Mutating a helical minibinder against a MoaD/ThiS family protein

The target was a bacterial MoaD/ThiS family protein, or possibly one domain of it: MLKWQWLIDMKITIKLFAKLQEGRFDVRDVEIKKTITIDAIRKNLKISKKEKLVILINGKHAELHNKVKDGDVIAIFPQIGGG

The starting binder had 94 residues: DNENLTKRDYKDLRNLNMLYDTIYLRLQYVRNNKVDEHELKLSVRTLELIIKHAEQIEKKTKSKQVKRLAKKVKKYARKVKKEVERKLKEVEAQ

Predicted complex (target, then binder):
């Protein structure tokens, strides 16, 4: 039995700010096959778990366990710290 | 301005536009939804963070166009921050 997941492509926009762009990108449209968590995105981008992040989904603050949906705009900032 | 923009300048303009869009989305969320005290406090902190990012770009650039956009972004972020702070005070008074 084929899973209907193969028939639905989701598109999200990921925006990275400041030092998170180093070795990565500033903005990218990403095609995903299925809803995923912010933590899955973090892992895929190879952003350390130790990095303190501010995450917005369509302007609403989000946590690592929150899931993304088709059309979501995810903004990821490093918190300014270390001082 | 008739300045030749460097690759760095174009990247800075893109980043500033991305910050502007983020402020806009945050404002739309706060205006169109019931937002609790915790989310409003986070908004204030995030808008301060956006201002700091725009300031860093403004300080480093030699481009007049980049400086002008950075100042616009900061002004917009400050305006939205004041609106969020007013809403926060209303919620705290309850």
């Amino acid at each position: 039995m084929l899973k209907w997941q193969w028939l639905i492509d989701m598109k999200i926009t990921i925006k990275l700010f400041a030092k998170l762009q180093e070795g990565r990108f500033d903005v990218r449209d990403v095609e995903i096959k299925k809803t995923i968590t912010i933590d899955a995105i973090r892992k895929n981008l190879k952003i350390s778990k130790k990095e303190k992040l501010v995450i917005l989904i369509n302007g609403k603050h989000a946590e690592l366990h929150n899931k993304v949906k088709d059309g979501d705009v995810i903004a990821i900032f490093p918190q300014i710290g270390g001082g | 301005d008739n300045e030749n923009l460097t690759k760095r300048d174009y990247k800075d303009l893109r980043n500033l536009n991305m910050l502007y869009d983020t402020i806009y989305l945050r404002l739309q969320y706060v205006r169109n939804n019931k937002v609790d005290e915790h989310e409003l406090k986070l908004s204030v902190r995030t808008l301060e963070l956006i201002i700091k990012h725009a300031e860093q770009i403004e300080k480093k650039t030699k481009s007049k166009q980049v400086k002008r956009l950075a100042k616009k972004v900061k002004k917009y972020a400050r305006k939205v921050k004041k609106e969020v702070e007013r809403k926060l005070k209303e919620v705290e008074a309850q």

The site lay across the target's strands and loops, with hydrophobic F17, V54, F77 and I80 alongside polar K15, Q21, D26 and H61. The binder met it with two helices. Nothing here was made or tested in a laboratory, so all structures and binding effects are predictions. Every mutation was in the binder, and each mutant was built on and compared with the baseline, the best design up to that point.

1. We began with L19F/E39K/T46V. L19 had rested against the target's F17 and F77, while E39 and T46 both hydrogen-bonded to its H61. The mutant was predicted to bind far worse, with no reliable placement on the target. Losing two polar partners of H61 may have mattered, but so may the bulkier residue at 19.

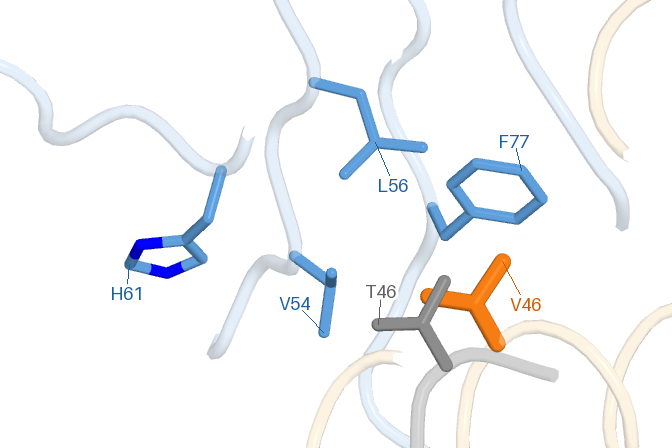
T46V is shown near target V54, L56, H61 and F77, with the old side chain gray, the new one orange and target residues blue. Dashes in these pictures mark polar contacts in a single prediction; a bond that most other predictions lack is treated as absent in the text.

2. H53Q replaced a histidine that lay against the target's F77. Predicted binding was about the same. Glutamine kept that contact, suggesting that it did not require a ring.

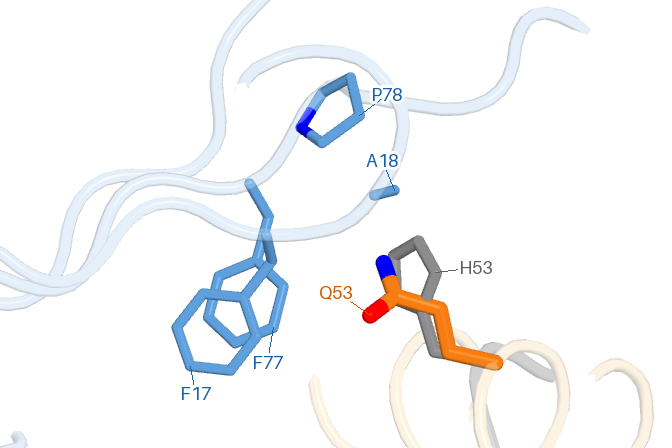
H53Q is shown with target F17, A18, F77 and P78.

3. Next came N15T, at a helix 1 asparagine that hydrogen-bonded to the target's Q21. This mutant was predicted to bind worse. Threonine kept the bond, while the binder's H53 traded target F77 for F17 and A18, and its L42 gained a backbone hydrogen bond to target H61. Threonine's branching, which helices tend to disfavor, may have unsettled the fit.

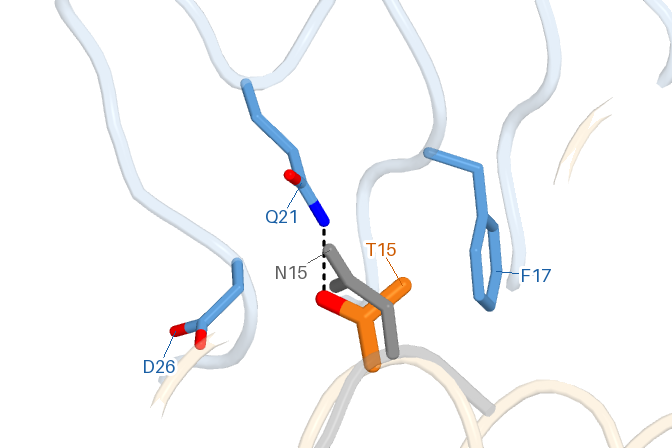
N15T is shown with target F17, Q21 and D26.

4. R14K/E39K/L49Y involved both helices. R14 had formed a salt bridge with the target's D26, E39 had bonded to its H61, and L49 had nestled among its V54, F77 and I80. The prediction was for far worse binding, and no dependable complex emerged. E39K, shared with the first mutant, was a suspect, but neither trial isolated it.

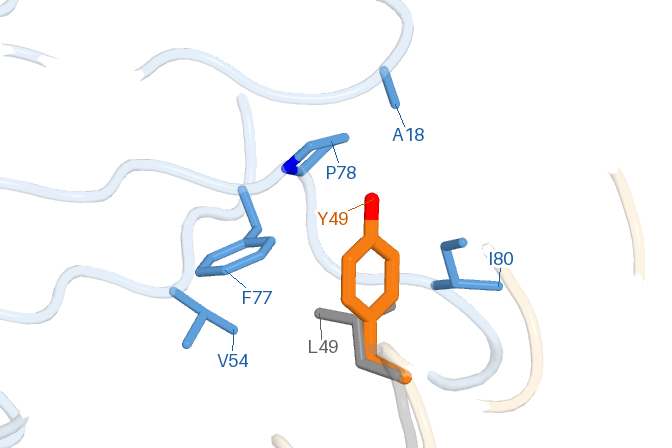
L49Y is shown with target A18, V54, F77, P78 and I80.

5. L42I swapped a leucine touching the target's H61 for its isomer. Binding was predicted to be essentially unchanged. Isoleucine still touched H61, and the binder's T46 gained contact with target L56, although its R26 and E39 lost hydrogen bonds to the histidine. Those shifts may have balanced out.

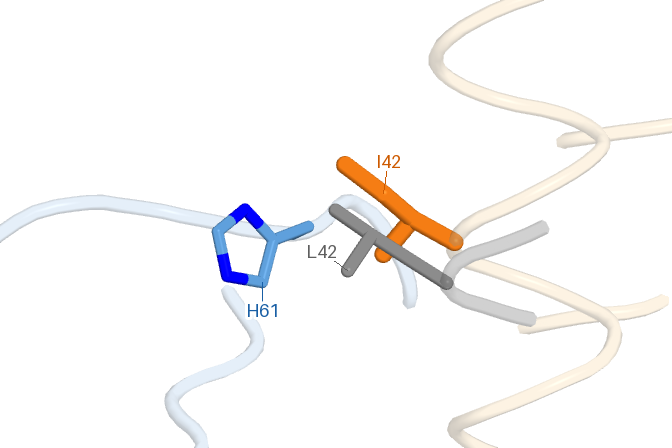
L42I is shown with target H61.

6. With L25Y, an aromatic ring took the place of a leucine leaning on the target's N58. It was predicted to bind worse. Tyrosine only grazed target K15, N58, G59 and V73, so the rigid ring probably fitted this spot poorly.

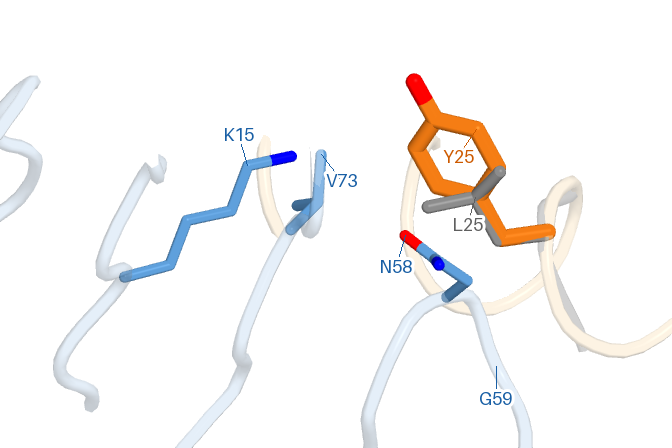
L25Y is shown with target K15, N58, G59 and V73.

7. N15R/D21E/Y29D fell entirely on helix 1. N15 had bonded to the target's Q21, D21 had paired with its K15, and Y29 had covered its G59 and K60. Far worse binding was predicted, without a trustworthy pose. A long arginine at 15 or the missing ring at 29 could have been responsible, but the effects could not be separated.

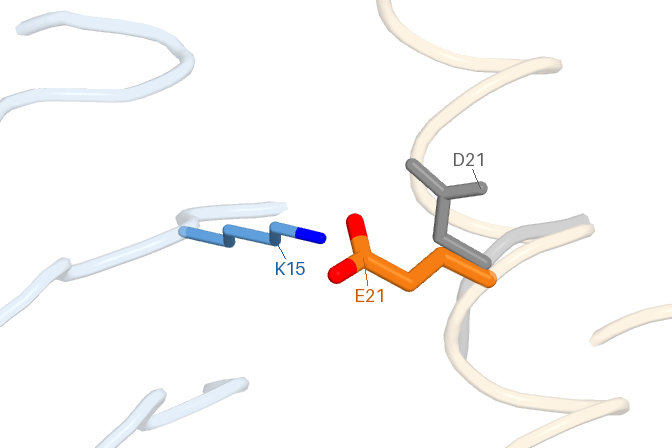
D21E, laid onto the baseline's pose, is shown with target K15.

8. N15S returned to the asparagine bonded to the target's Q21. The mutant was predicted to bind about as well as the baseline. Serine held the bond, though the binder's H53 slipped off target F77. That contact had also gone with threonine, so branching seemed the likelier cause of threonine's penalty.

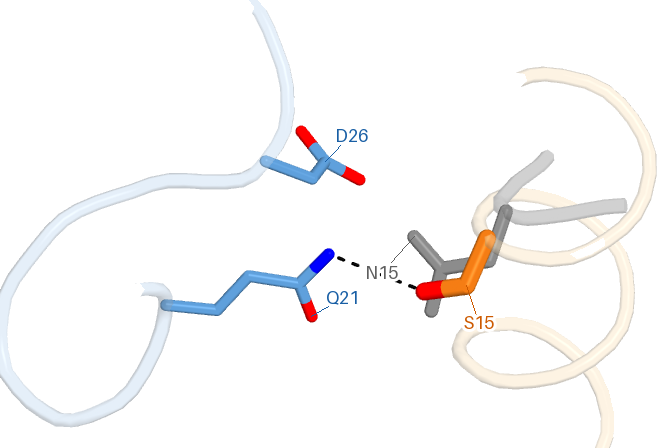
N15S is shown with target Q21 and D26.

9. M18Y altered a methionine lying among the target's K15, F17, D26 and V27. It was predicted to bind far worse, and the binder found no convincing position. A flexible methionine could presumably mold itself between these residues in a way that a broad, stiff tyrosine could not.

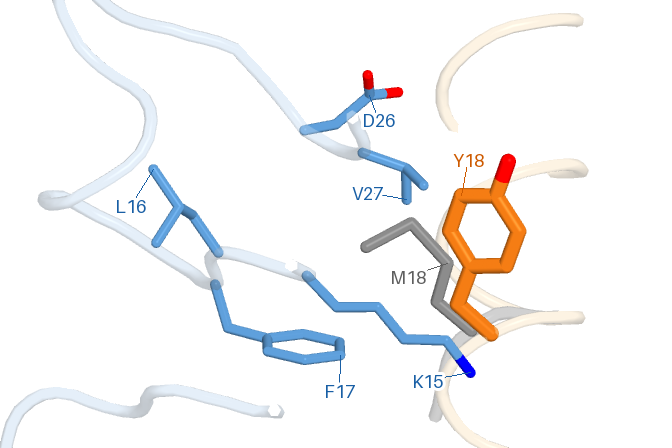
M18Y is shown with target K15, L16, F17, D26 and V27.

10. L42M/R45A/H53F lay on helix 2, where L42 touched the target's H61, R45 brushed its Q79 and H53 met its F77. This mutant was predicted to bind better and became the baseline. M42 stayed on H61, A45 made no lasting contact, and F53 reached target A18, F77, P78 and I80. Wider hydrophobic contact may have helped, as may shedding the arginine, but no mutation could be credited alone.

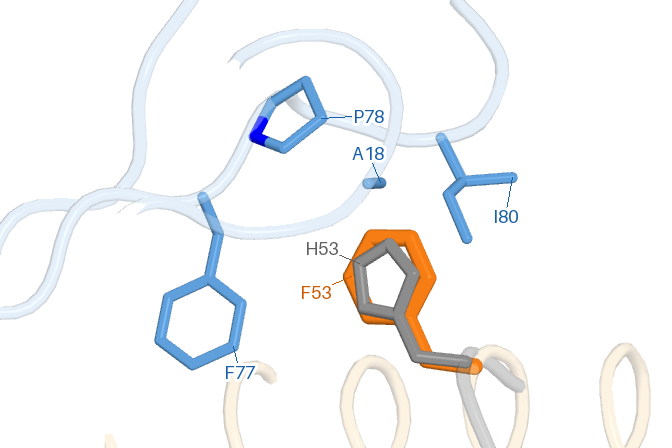
H53F is shown with target A18, F77, P78 and I80.

11. D21E, now by itself, lengthened the acid paired with the target's K15. Predicted binding hardly moved. The salt bridge survived, so either acid apparently served, and this mutation looked an unlikely cause of the seventh mutant's result.

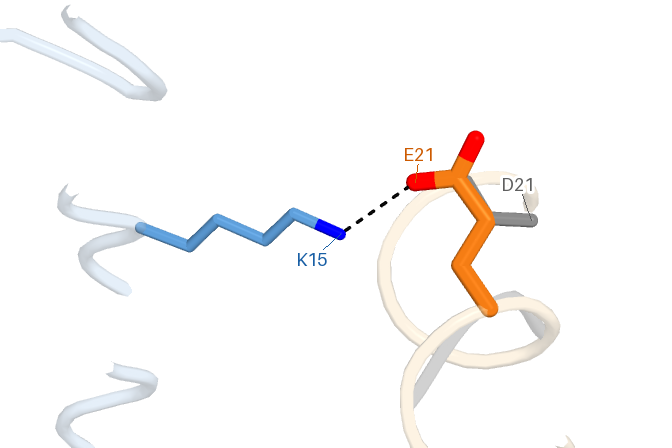
D21E is shown with target K15.

12. S43D put an acid in place of a helix 2 serine that only skimmed the target's H61. Better binding was predicted, and the mutation was carried forward. Aspartate hydrogen-bonded to H61, plausibly because it reached farther and offered the ring a strong acceptor. The binder's R14, R26 and T46 also gained packing against target V27, H61 and F77, respectively. Meanwhile, its L19 left target F77, its L25 drew back from V73, and its E39 lost a bond to the H61 backbone.

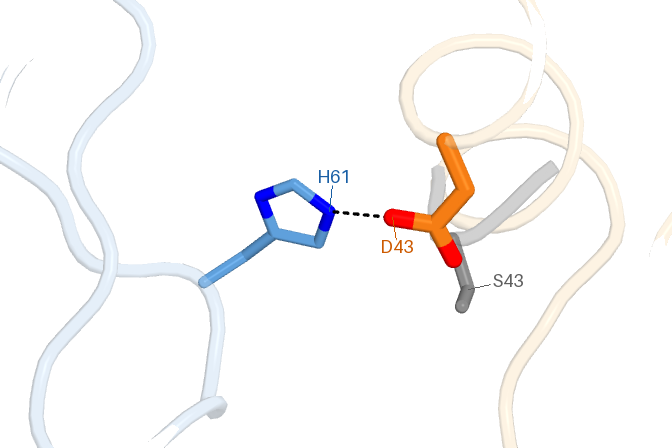
S43D is shown with target H61.

13. A45Y placed a large ring where alanine had no consistent contact with the target. The mutant was predicted to bind worse. Yet tyrosine lay against target Q79 and bonded to the backbone of I80, and the binder's L19 regained target F77, while its R26 lost packing on H61. These contacts did not readily explain the outcome.

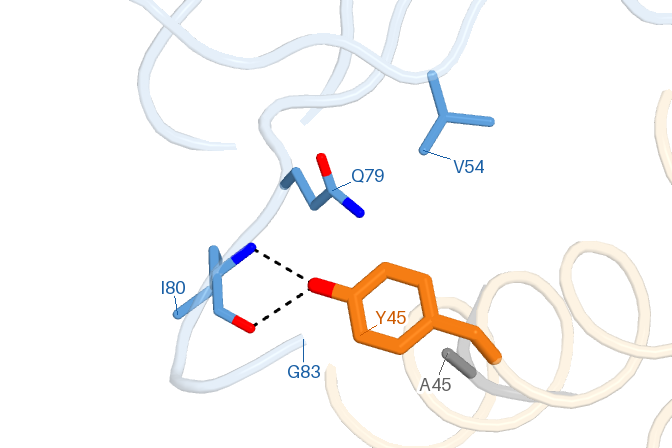
A45Y is shown with target V54, Q79, I80 and G83.

14. L25M changed a leucine that by now made only glancing contact with the target's N58, G59 and V73. Binding was predicted to stay much the same. Methionine settled against N58, suggesting that this position accepted an aliphatic chain more easily than the earlier tyrosine.

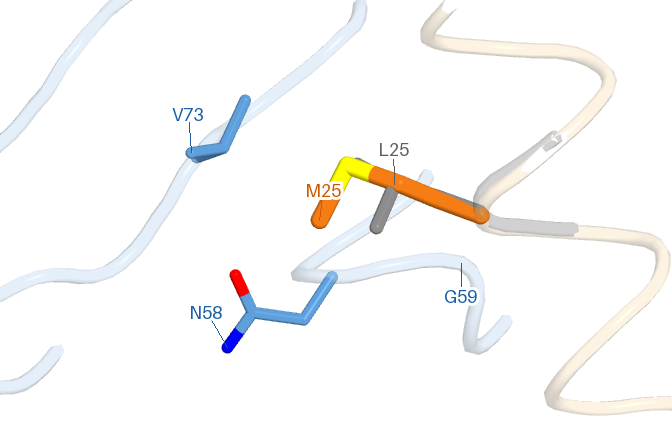
L25M is shown with target N58, G59 and V73.

15. L19R introduced a charge where leucine rested on the target's F17. It was predicted to bind far worse, with no credible bound arrangement. Burying a long, charged side chain against this hydrophobic patch was probably costly.

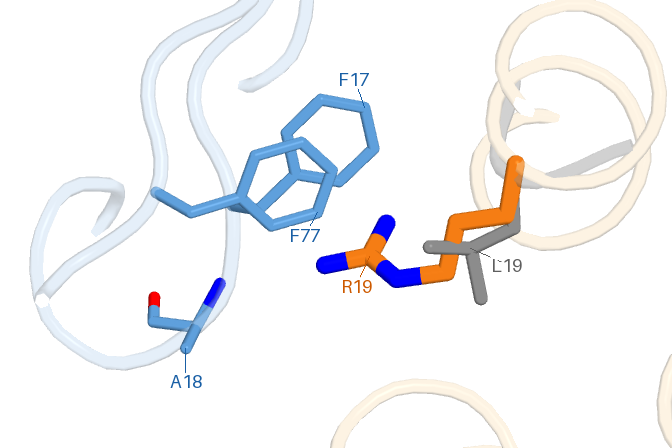
L19R, laid onto the baseline's pose, is shown with target F17, A18 and F77.

16. F53V shrank a phenylalanine that, in the current baseline, made just faint contact with the target's A18. This mutant was predicted to bind better and was kept. Valine touched A18 just as lightly, so the contacts left the gain unexplained, though the ring was evidently dispensable by this stage.

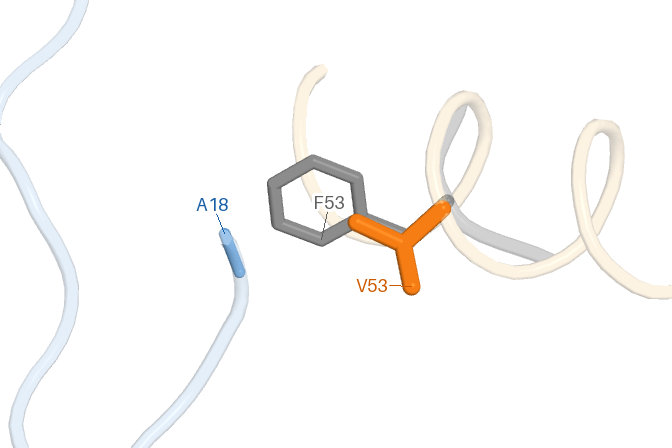
F53V is shown with target A18.

That last mutant was the best design overall. It differed from the start by L42M/S43D/R45A/H53V and was predicted to bind far better, with a confidently modelled interface.

Its sequence was: DNENLTKRDYKDLRNLNMLYDTIYLRLQYVRNNKVDEHELKMDVATLELIIKVAEQIEKKTKSKQVKRLAKKVKKYARKVKKEVERKLKEVEAQ

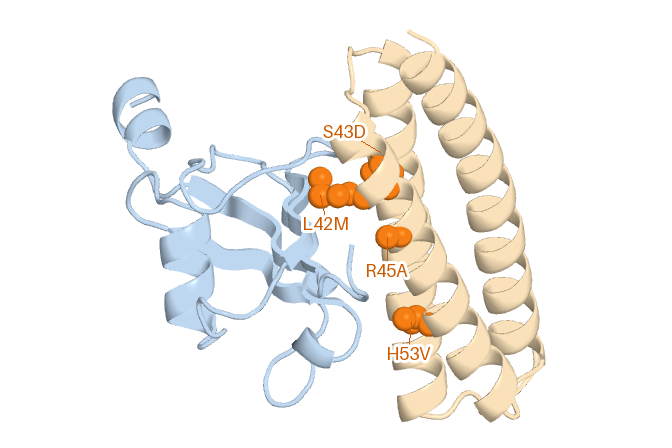
The final complex is shown with the target pale blue, the binder pale orange and side chains that differ from the start as orange spheres.

So what did this target want? The predictions favored a hydrophobic center, with the binder's M18 and L19 on target F17, and its T22, T46, L49 and I50 around target F77. They favored flexible methionine over tyrosine at 18, and leucine over arginine at 19.

Around that center, the modelled interface relied on polar partners. The binder's R14 paired with target D26, and its K11 and N15 bonded to target Q21, with serine also acceptable at 15. The binder's R26 and Y29 held the target's G59 loop, while its E39, M42 and D43 gathered around target H61, where the predictions favored the acid at 43.

Elsewhere, they preferred modest side chains in the binder: leucine or methionine at 25, alanine at 45, and valine over phenylalanine at 53. They argued against tyrosine at 25 or 45, threonine at 15 and, less certainly, lysine at 39. Added contacts alone did not guarantee better predicted binding.